# Editing a minibinder against a GIY-YIG nuclease

The target is a bacterial GIY-YIG nuclease family protein, or possibly one domain of it: MTIQVHWRYLKPSGDDGWRQIRCLYAYLAPRTREILYIGKAWGATVRERWRRTGKYAFWDDLEKERGIRAHYTLLGDIALPANERLTRELVADIESLLIQRVQPWGNIQCRSSRIPRPGMEVGCHGRWPLQRSQYIDRD

The starting design is a 67-residue minibinder: MKEEAIKAMLRLSEALRKSGYSDDEIENILEMALADAKPDEDGGLSLFTDNPEVQKEFEEFIDFLNQ

Computed backbone of the complex, before any changes:
Amino acid sequence: MTIQVHWRYLKPSGDDGWRQIRCLYAYLAPRTREILYIGKAWGATVRERWRRTGKYAFWDDLEKERGIRAHYTLLGDIALPANERLTRELVADIESLLIQRVQPWGNIQCRSSRIPRPGMEVGCHGRWPLQRSQYIDRD
Amino acid sequence: MKEEAIKAMLRLSEALRKSGYSDDEIENILEMALADAKPDEDGGLSLFTDNPEVQKEFEEFIDFLNQ
């Protein structure tokens, strides 16, 4: 299955993307655009997920270790082939593939192992900051 | 810098001071925002805070810088 993820920046205010409940998101470092974290929304909004990250001292550690106090947020809008449906499990599989292949500073889980979805291919488009945009789920 | 952006910067500085940020911390936050003032037109920085007044003032300042 070939999946396309269209990435765009979220404006800090007035952006409907913060209310999305079935998508991917990512946090980018200022200047370098390093991917600091990749996450998903399923049921909770992107804004709610963002607030939960703050509660777990993630941002305090980022400031202490990297001197980073702010970030850009990308919204990843998932486009499936015709007659395919987005599910909680599929979003989780896309997220974990991207985490495994990108190895973001802030994602400790799913770095070396995950539940594979054989033949899944993910293309990242738009404001995706890496030159590599194609990710294939195989061993 | 436009007059509205300067006013937003002053409001942000006051909100940060009221919530307990030092003058050095305020300067660092402003310098960071100004150094990144020209990101892609469709985005903007978010500050990591759970203080809603500081969050609001930072977002307004960034919106003005990105105009």
């Amino acid at each position: 299955m070939t999946i396309q993820v269209h990435w765009r920046y979220l404006k800090p205010s007035g952006d409907d993307g913060w209310r999305q409940i079935r998508c991917l998101y990512a946090y980018l470092a200022p200047r370098t655009r390093e991917i600091l974290y990749i996450g998903k929304a399923w049921g909770a909004t992107v804004r709610e997920r963002w607030r939960r990250t703050g509660k777990y001292a993630f941002w305090d550690d980022l400031e202490k270790e990297r001197g980073i106090r702010a970030h850009y947020t990308l919204l990843g809008d998932i486009a499936l082939p015709a007659n395919e449906r987005l599910t909680r499990e599929l979003v989780a599989d896309i997220e974990s593939l991207l985490i495994q292949r990108v190895q973001p500073w802030g994602n400790i889980q799913c770095r070396s192992s995950r539940i594979p979805r054989p033949g899944m291919e993910v293309g990242c488009h738009g404001r995706w900051p890496l030159q590599r945009s194609q990710y294939i789920d195989r061993d | 810098m436009k007059e509205e952006a300067i006013k937003a910067m002053l409001r942000l500085s006051e909100a940060l001071r009221k919530s307990g940020y030092s003058d050095d911390e305020i300067e660092n936050i402003l310098e960071m925002a100004l150094a990144d003032a020209k990101p892609d037109e469709d985005g903007g920085l978010s500050l990591f805070t759970d203080n809603p007044e500081v969050q609001k003032e930072f977002e307004e300042f960034i919106d003005f810088l990105n105009q």

The site centers on target residues R69, A70, H71 and Y72. A binder loop runs alongside them, with S46 and F48 hydrogen bonding backbone to backbone with target H71 and R69. The binder's second helix meets target P30 and R31, and its third reaches target P12, S13 and W50.

None of these binders has been made or tested, so every structure and outcome is a prediction. Each design edits the working design, the best so far, and its edits are kept only if it comes out ahead.

## L to I at position 45, F to Q at 48, D to L at 63

Do these edits tend to improve or spoil binding? They are predicted to spoil it.

In the starting design, loop residue L45 nestles against target P30, A70, H71 and Y72, F48 rests on target W59, and D63 hydrogen bonds to target S13. The edited binder has no reliable placement, so the cause stays open.

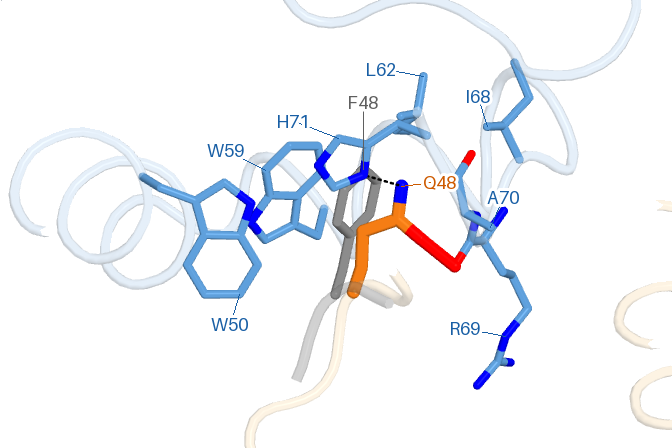
F to Q at position 48 near target W59 and R69, with the old side chain gray, the new one orange and target residues blue. Only one of the repeated predictions is pictured each time, with dashes for its possible hydrogen bonds; the text goes by what most predictions agree on, which may be fewer bonds.

## A to L at position 35, L to Y at 45, L to V at 47

Are these edits likely to harm binding? Yes, the predicted harm is large.

Beforehand, A35 grazes target R31 and L47 leans on target R69. Tyrosine may be too bulky for the space L45 fills, but the new pose is uncertain and any of the edits could be responsible.

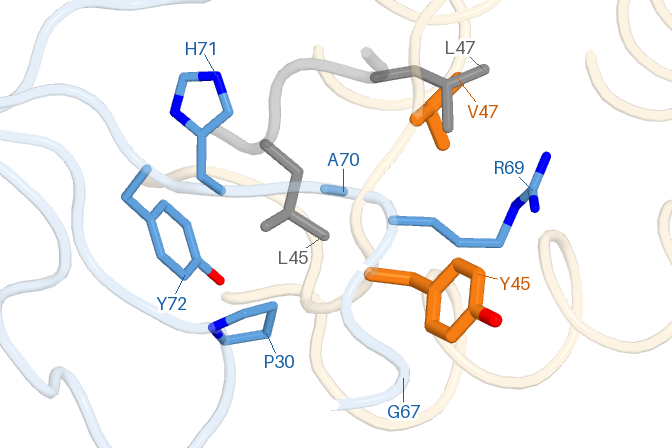
L to Y at position 45 and L to V at 47, laid onto the earlier pose near target P30, R69 and Y72.

## S to I at position 46

True or false: isoleucine here would outperform the working design. False, the two are predicted to roughly tie.

Like serine, I46 pairs its backbone with target H71, and it also reaches target P12, W18 and W50. Covering that nonpolar patch looks useful, so the contacts don't explain the tie.

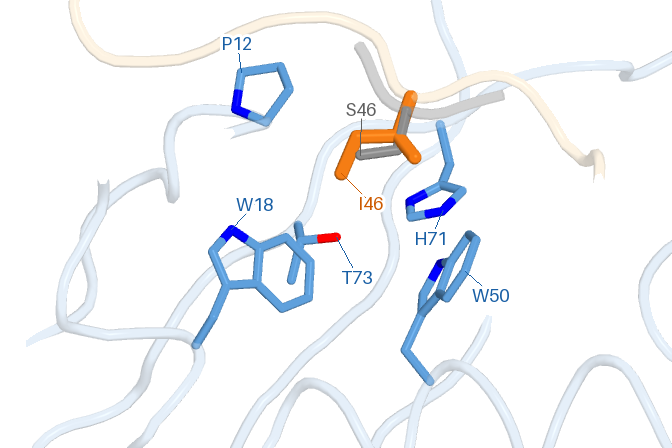
S to I at position 46, with target P12, W18, W50 and H71.

## G to I at position 43, E to Y at 59

Does this pair help or hurt? It badly hurts predicted binding.

G43 only brushes target Y9 and L10, while E59, in the third helix, forms a salt bridge with target R47. Tyrosine removes that charge and isoleucine may strain the loop, though no trustworthy pose shows either effect.

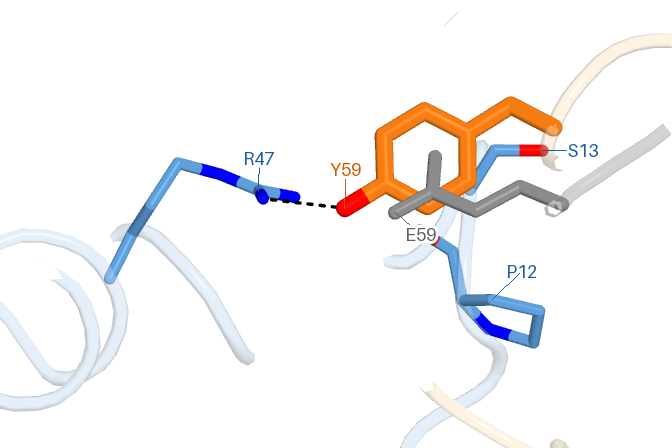
E to Y at position 59, with target P12, S13 and R47.

## G to M at position 43, S to N at 46, F to K at 48

Is this combination likely to be harmful? Yes, binding is expected to weaken.

All three edits fall in the binder loop, and lysine puts a charge where a phenyl ring lay against target W59. That may be a poor match, but the binder cannot be placed confidently enough to tell.

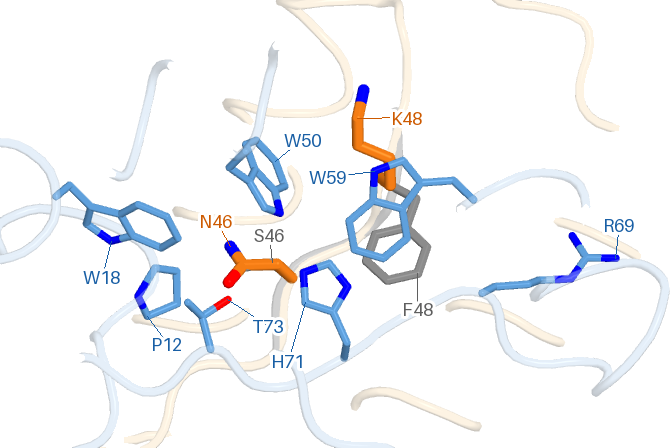
S to N at position 46 and F to K at 48, with target W50, W59 and H71.

## I to Q at position 29, G to M at 44

True or false: this design would beat the working design. False, it is predicted to fall far short.

I29, in the second helix, lies against target R69, and G44 skims target L10 to P12, H71 and Y72. Methionine might crowd that spot, though without a dependable pose this is a guess.

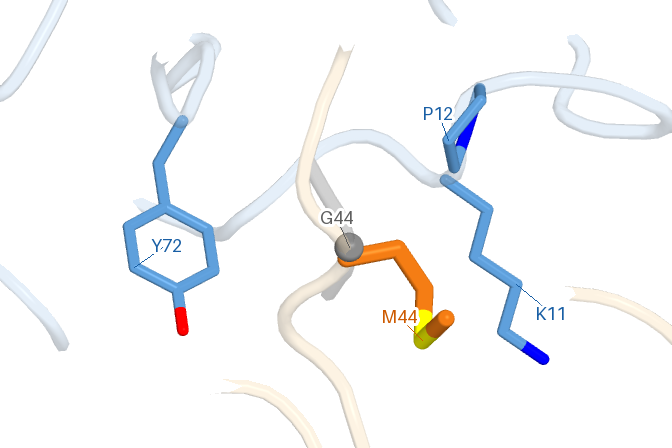
G to M at position 44, with target K11, P12 and Y72.

## S to L at position 46, F to N at 48

Do these edits improve or spoil binding? They are predicted to improve it, and both enter the working design.

L46 covers target P12, W18 and W50. N48 keeps the contact with target W59 and the backbone pairing with R69, and adds hydrogen bonds to target H71 and the backbone of I68 and A70. Elsewhere, D36 trades side-chain contact with target Y72 for a salt bridge to R31, and D42 loses its bridge to target R127.

Asparagine's amide both donates and accepts hydrogen bonds, which plausibly suits this exposed backbone better than a phenyl ring does. Still, the credit belongs to the pair.

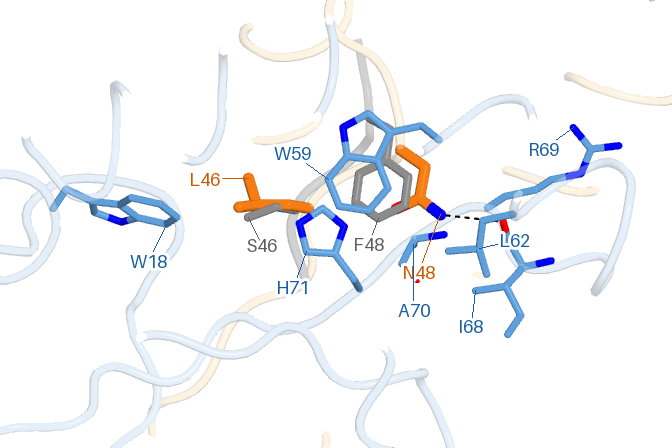
F to N at position 48 and S to L at 46, with target W18, W59 and I68 to H71.

## L to V at position 45, T to V at 49, D to V at 50

Are three valines likely to harm binding? Yes, the computed loss is large.

Valine is shorter than L45 and lacks the polar groups of T49, near target W50 and W59, and D50, against target G54. Its branching might also distort the loop, but no clear pose emerges.

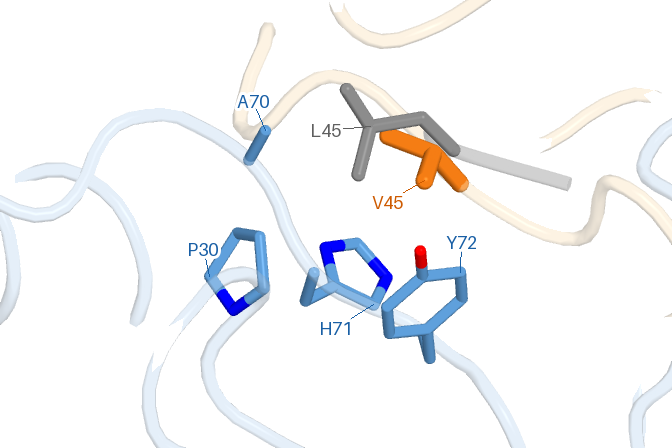
L to V at position 45, with target P30, A70, H71 and Y72.

## S to A at position 13, D to T at 36, L to M at 46

True or false: this design would outperform the working design. True, it is predicted to, and all three edits carry forward.

Flexible M46 covers the same nonpolar patch as leucine, perhaps more comfortably. T36 stays on target P30 but gives up the salt bridge with R31, while binder E41 gains one with target R33. Binder position 13 has no lasting target contact, though alanine may steady the first helix. No single edit can be credited.

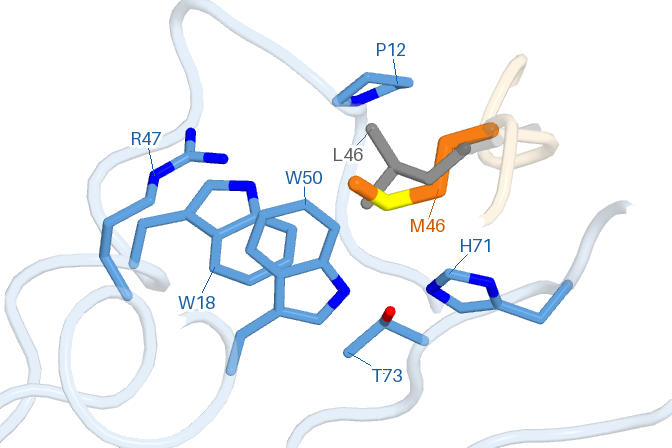
L to M at position 46, with target P12, W18, W50 and H71.

## D to S at position 40, G to Y at 43, E to H at 59

Do these edits help or hurt? They sharply reduce predicted binding.

H59 still touches target P12 but loses glutamate's hydrogen bonds to target S13. Position 40 stays out of steady contact, and Y43, like glycine, only grazes target K11 and P12. The lost bonds could matter, as could strain in the loop.

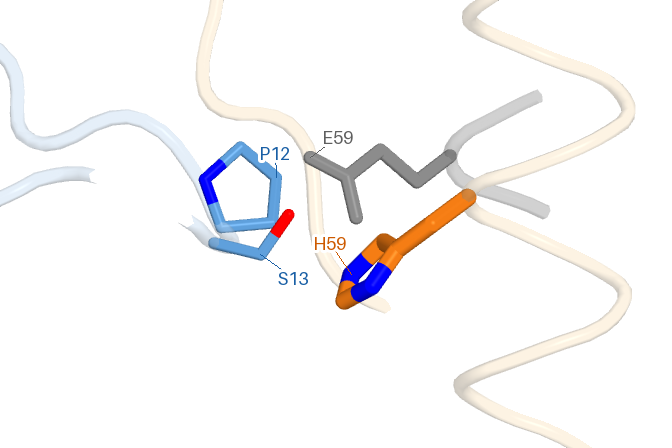
E to H at position 59, with target P12 and S13.

## N to E at position 28

Is glutamate here likely to be harmful? Yes, modelled binding weakens.

In the second helix, a hydrogen bond to target R69 becomes a salt bridge. However, E41 loses its bridge to target R33, M32 leaves target P30, and L45 leaves target H71. Those losses may outweigh the new charge pair.

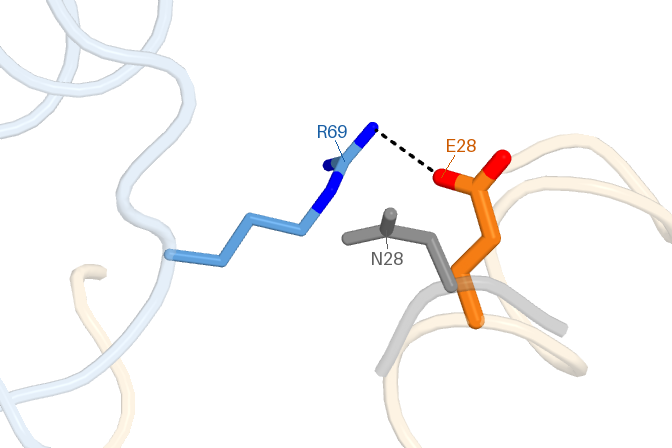
N to E at position 28, with target R69.

## D to W at position 42, N to T at 48

True or false: this pair would beat the working design. False, it is predicted to do far worse.

W42 gives up aspartate's contact with target Y9 and scarcely reaches Y72. T48 keeps its packing and bonds to the backbone of target R69, but loses the hydrogen bonds to I68, A70 and H71. A short hydroxyl probably cannot replace the amide, although either edit may contribute.

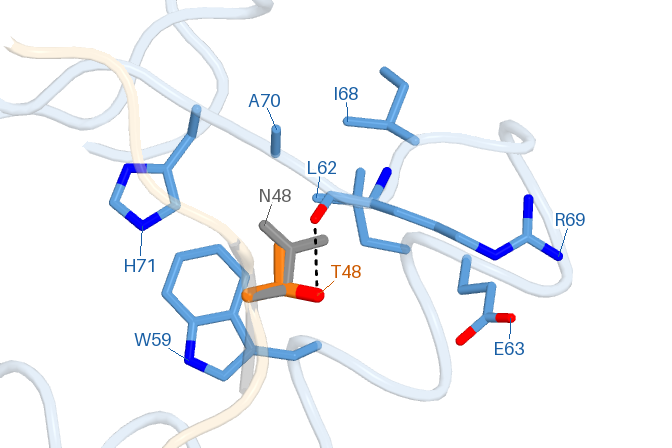
N to T at position 48, with target W59 and I68 to H71.

## I to F at position 62

Does phenylalanine here improve or spoil binding? It improves predicted binding and joins the working design.

By now I62, in the third helix, has no steady target contact, and F62 merely brushes target Y72. That hardly explains the gain. The larger ring may help the binder's own packing.

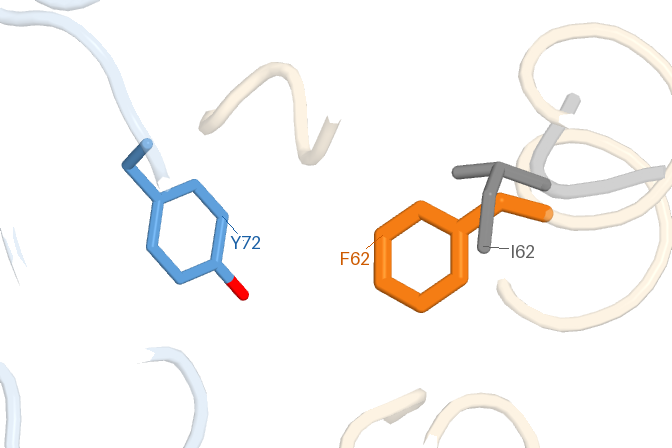
I to F at position 62, with target Y72.

## M to I at position 46

Is this edit likely to harm binding? Yes, the predicted drop is large.

I46 keeps target P12, W18 and H71 but loses W50, as does binder D50. Isoleucine did reach W50 in an earlier design, yet only tied with serine. The patch therefore seems to care about shape, favoring a long, flexible side chain over one branched near the backbone.

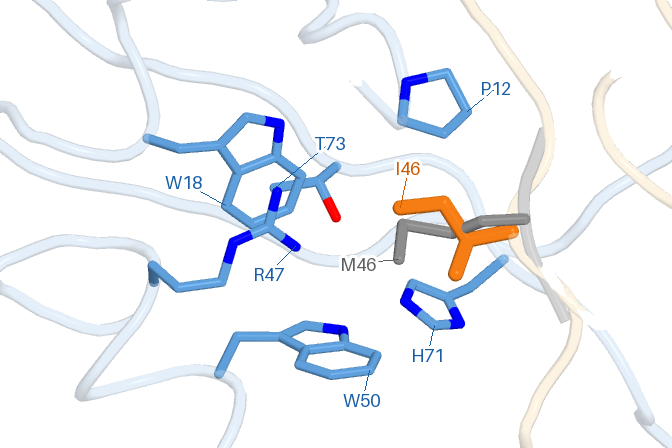
M to I at position 46, with target P12, W18, W50 and H71.

## N to E at position 28, with F62 in place

True or false: glutamate would now outperform the working design. False, the predictions are about level.

The hydrogen bond to target R69 again becomes a salt bridge, this time without the losses elsewhere. Even so, the charge brings no clear benefit, perhaps because pairing it means stripping away water.

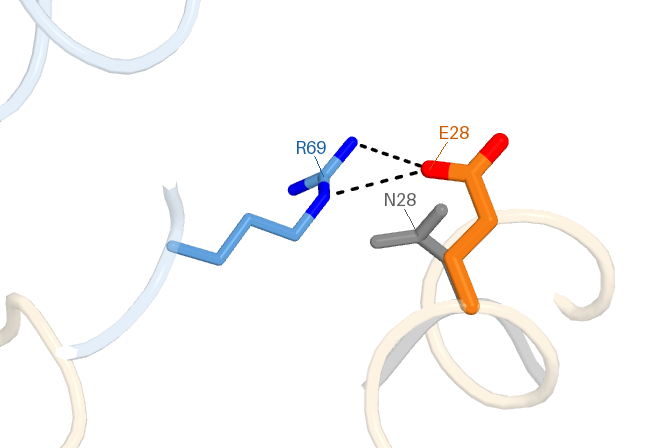
N to E at position 28, beside target R69.

## N to E at position 28, G to M at 43

Does this pair help or hurt? It hurts predicted binding greatly.

E28 bridges to target R69 again, and M43 settles against target Y9, R33 and Y72. Meanwhile D42 loses its packing with target Y9, M46 its packing with target H71, and N48 its side-chain bond to the backbone of target R69. Since E28 alone ties, methionine is the likely culprit, perhaps by shifting the loop.

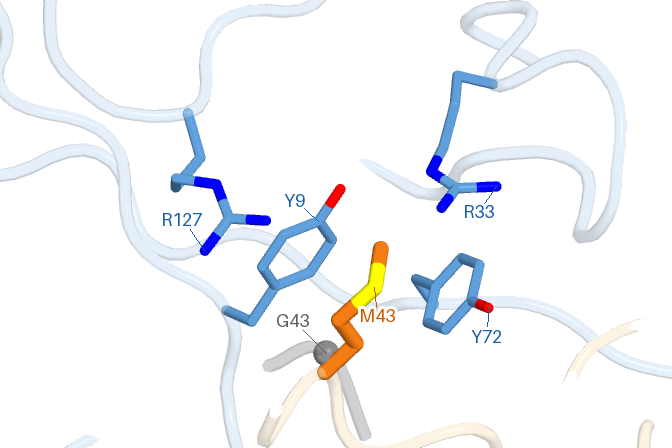
G to M at position 43, with target Y9, R33, Y72 and R127.

## G to H at position 43, L to V at 47

Are these edits likely to be harmful? Yes, binding is expected to be far weaker.

G43 lightly touches target Y9 and Y72, as L47 does target W50 and R69 to H71. The edited binder finds no convincing pose, suggesting that one or both residues support the loop's shape.

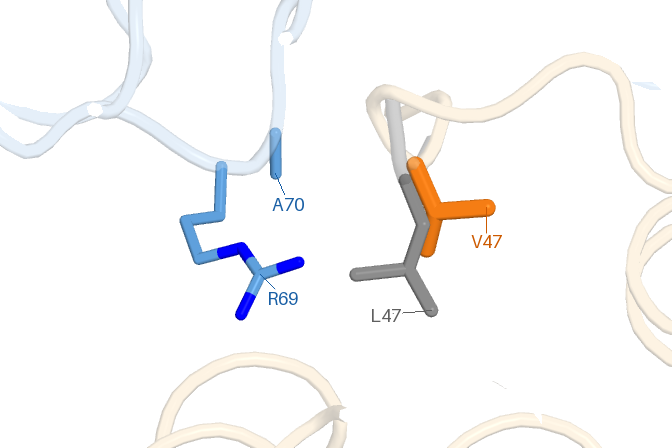
L to V at position 47, with target R69 and A70.

## What this target wants from a binder

The best design, predicted to bind far better than the start, carries A13, T36, M46, N48 and F62: MKEEAIKAMLRLAEALRKSGYSDDEIENILEMALATAKPDEDGGLMLNTDNPEVQKEFEEFFDFLNQ

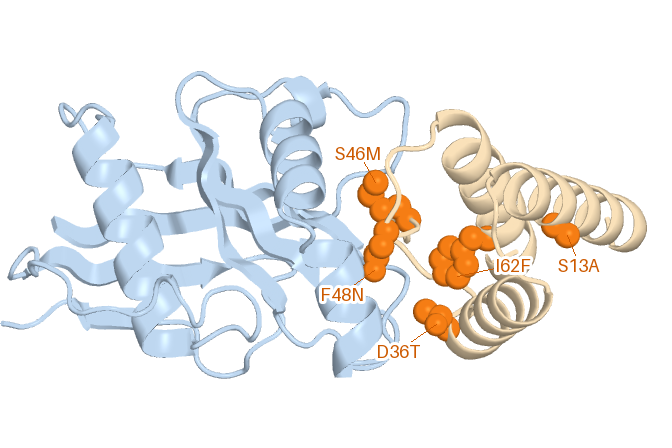
The final complex, with the target pale blue, the binder pale orange and side chains that differ from the start as orange spheres.

The predictions favor a binder loop that pairs its backbone with target R69 and H71. Within it, they favor leucine at 45 against target P30 and Y72, flexible, nonpolar methionine at 46 over target P12, W18 and W50, and asparagine at 48 to hydrogen bond along target I68 to H71.

Around that core, the favored design has acidic E41 and D42 facing target R33 and R127, E59 bonding to target S13, and an aromatic ring at 62 whose benefit may be indirect. Neutral N28 does at least as well as glutamate beside target R69.

The predictions argue against trading M46 for isoleucine. They also discourage replacing G43, G44, L45, L47 or E59, or putting threonine at 48, though those edits always come with others. An added contact seems to be worth little if it unsettles the loop.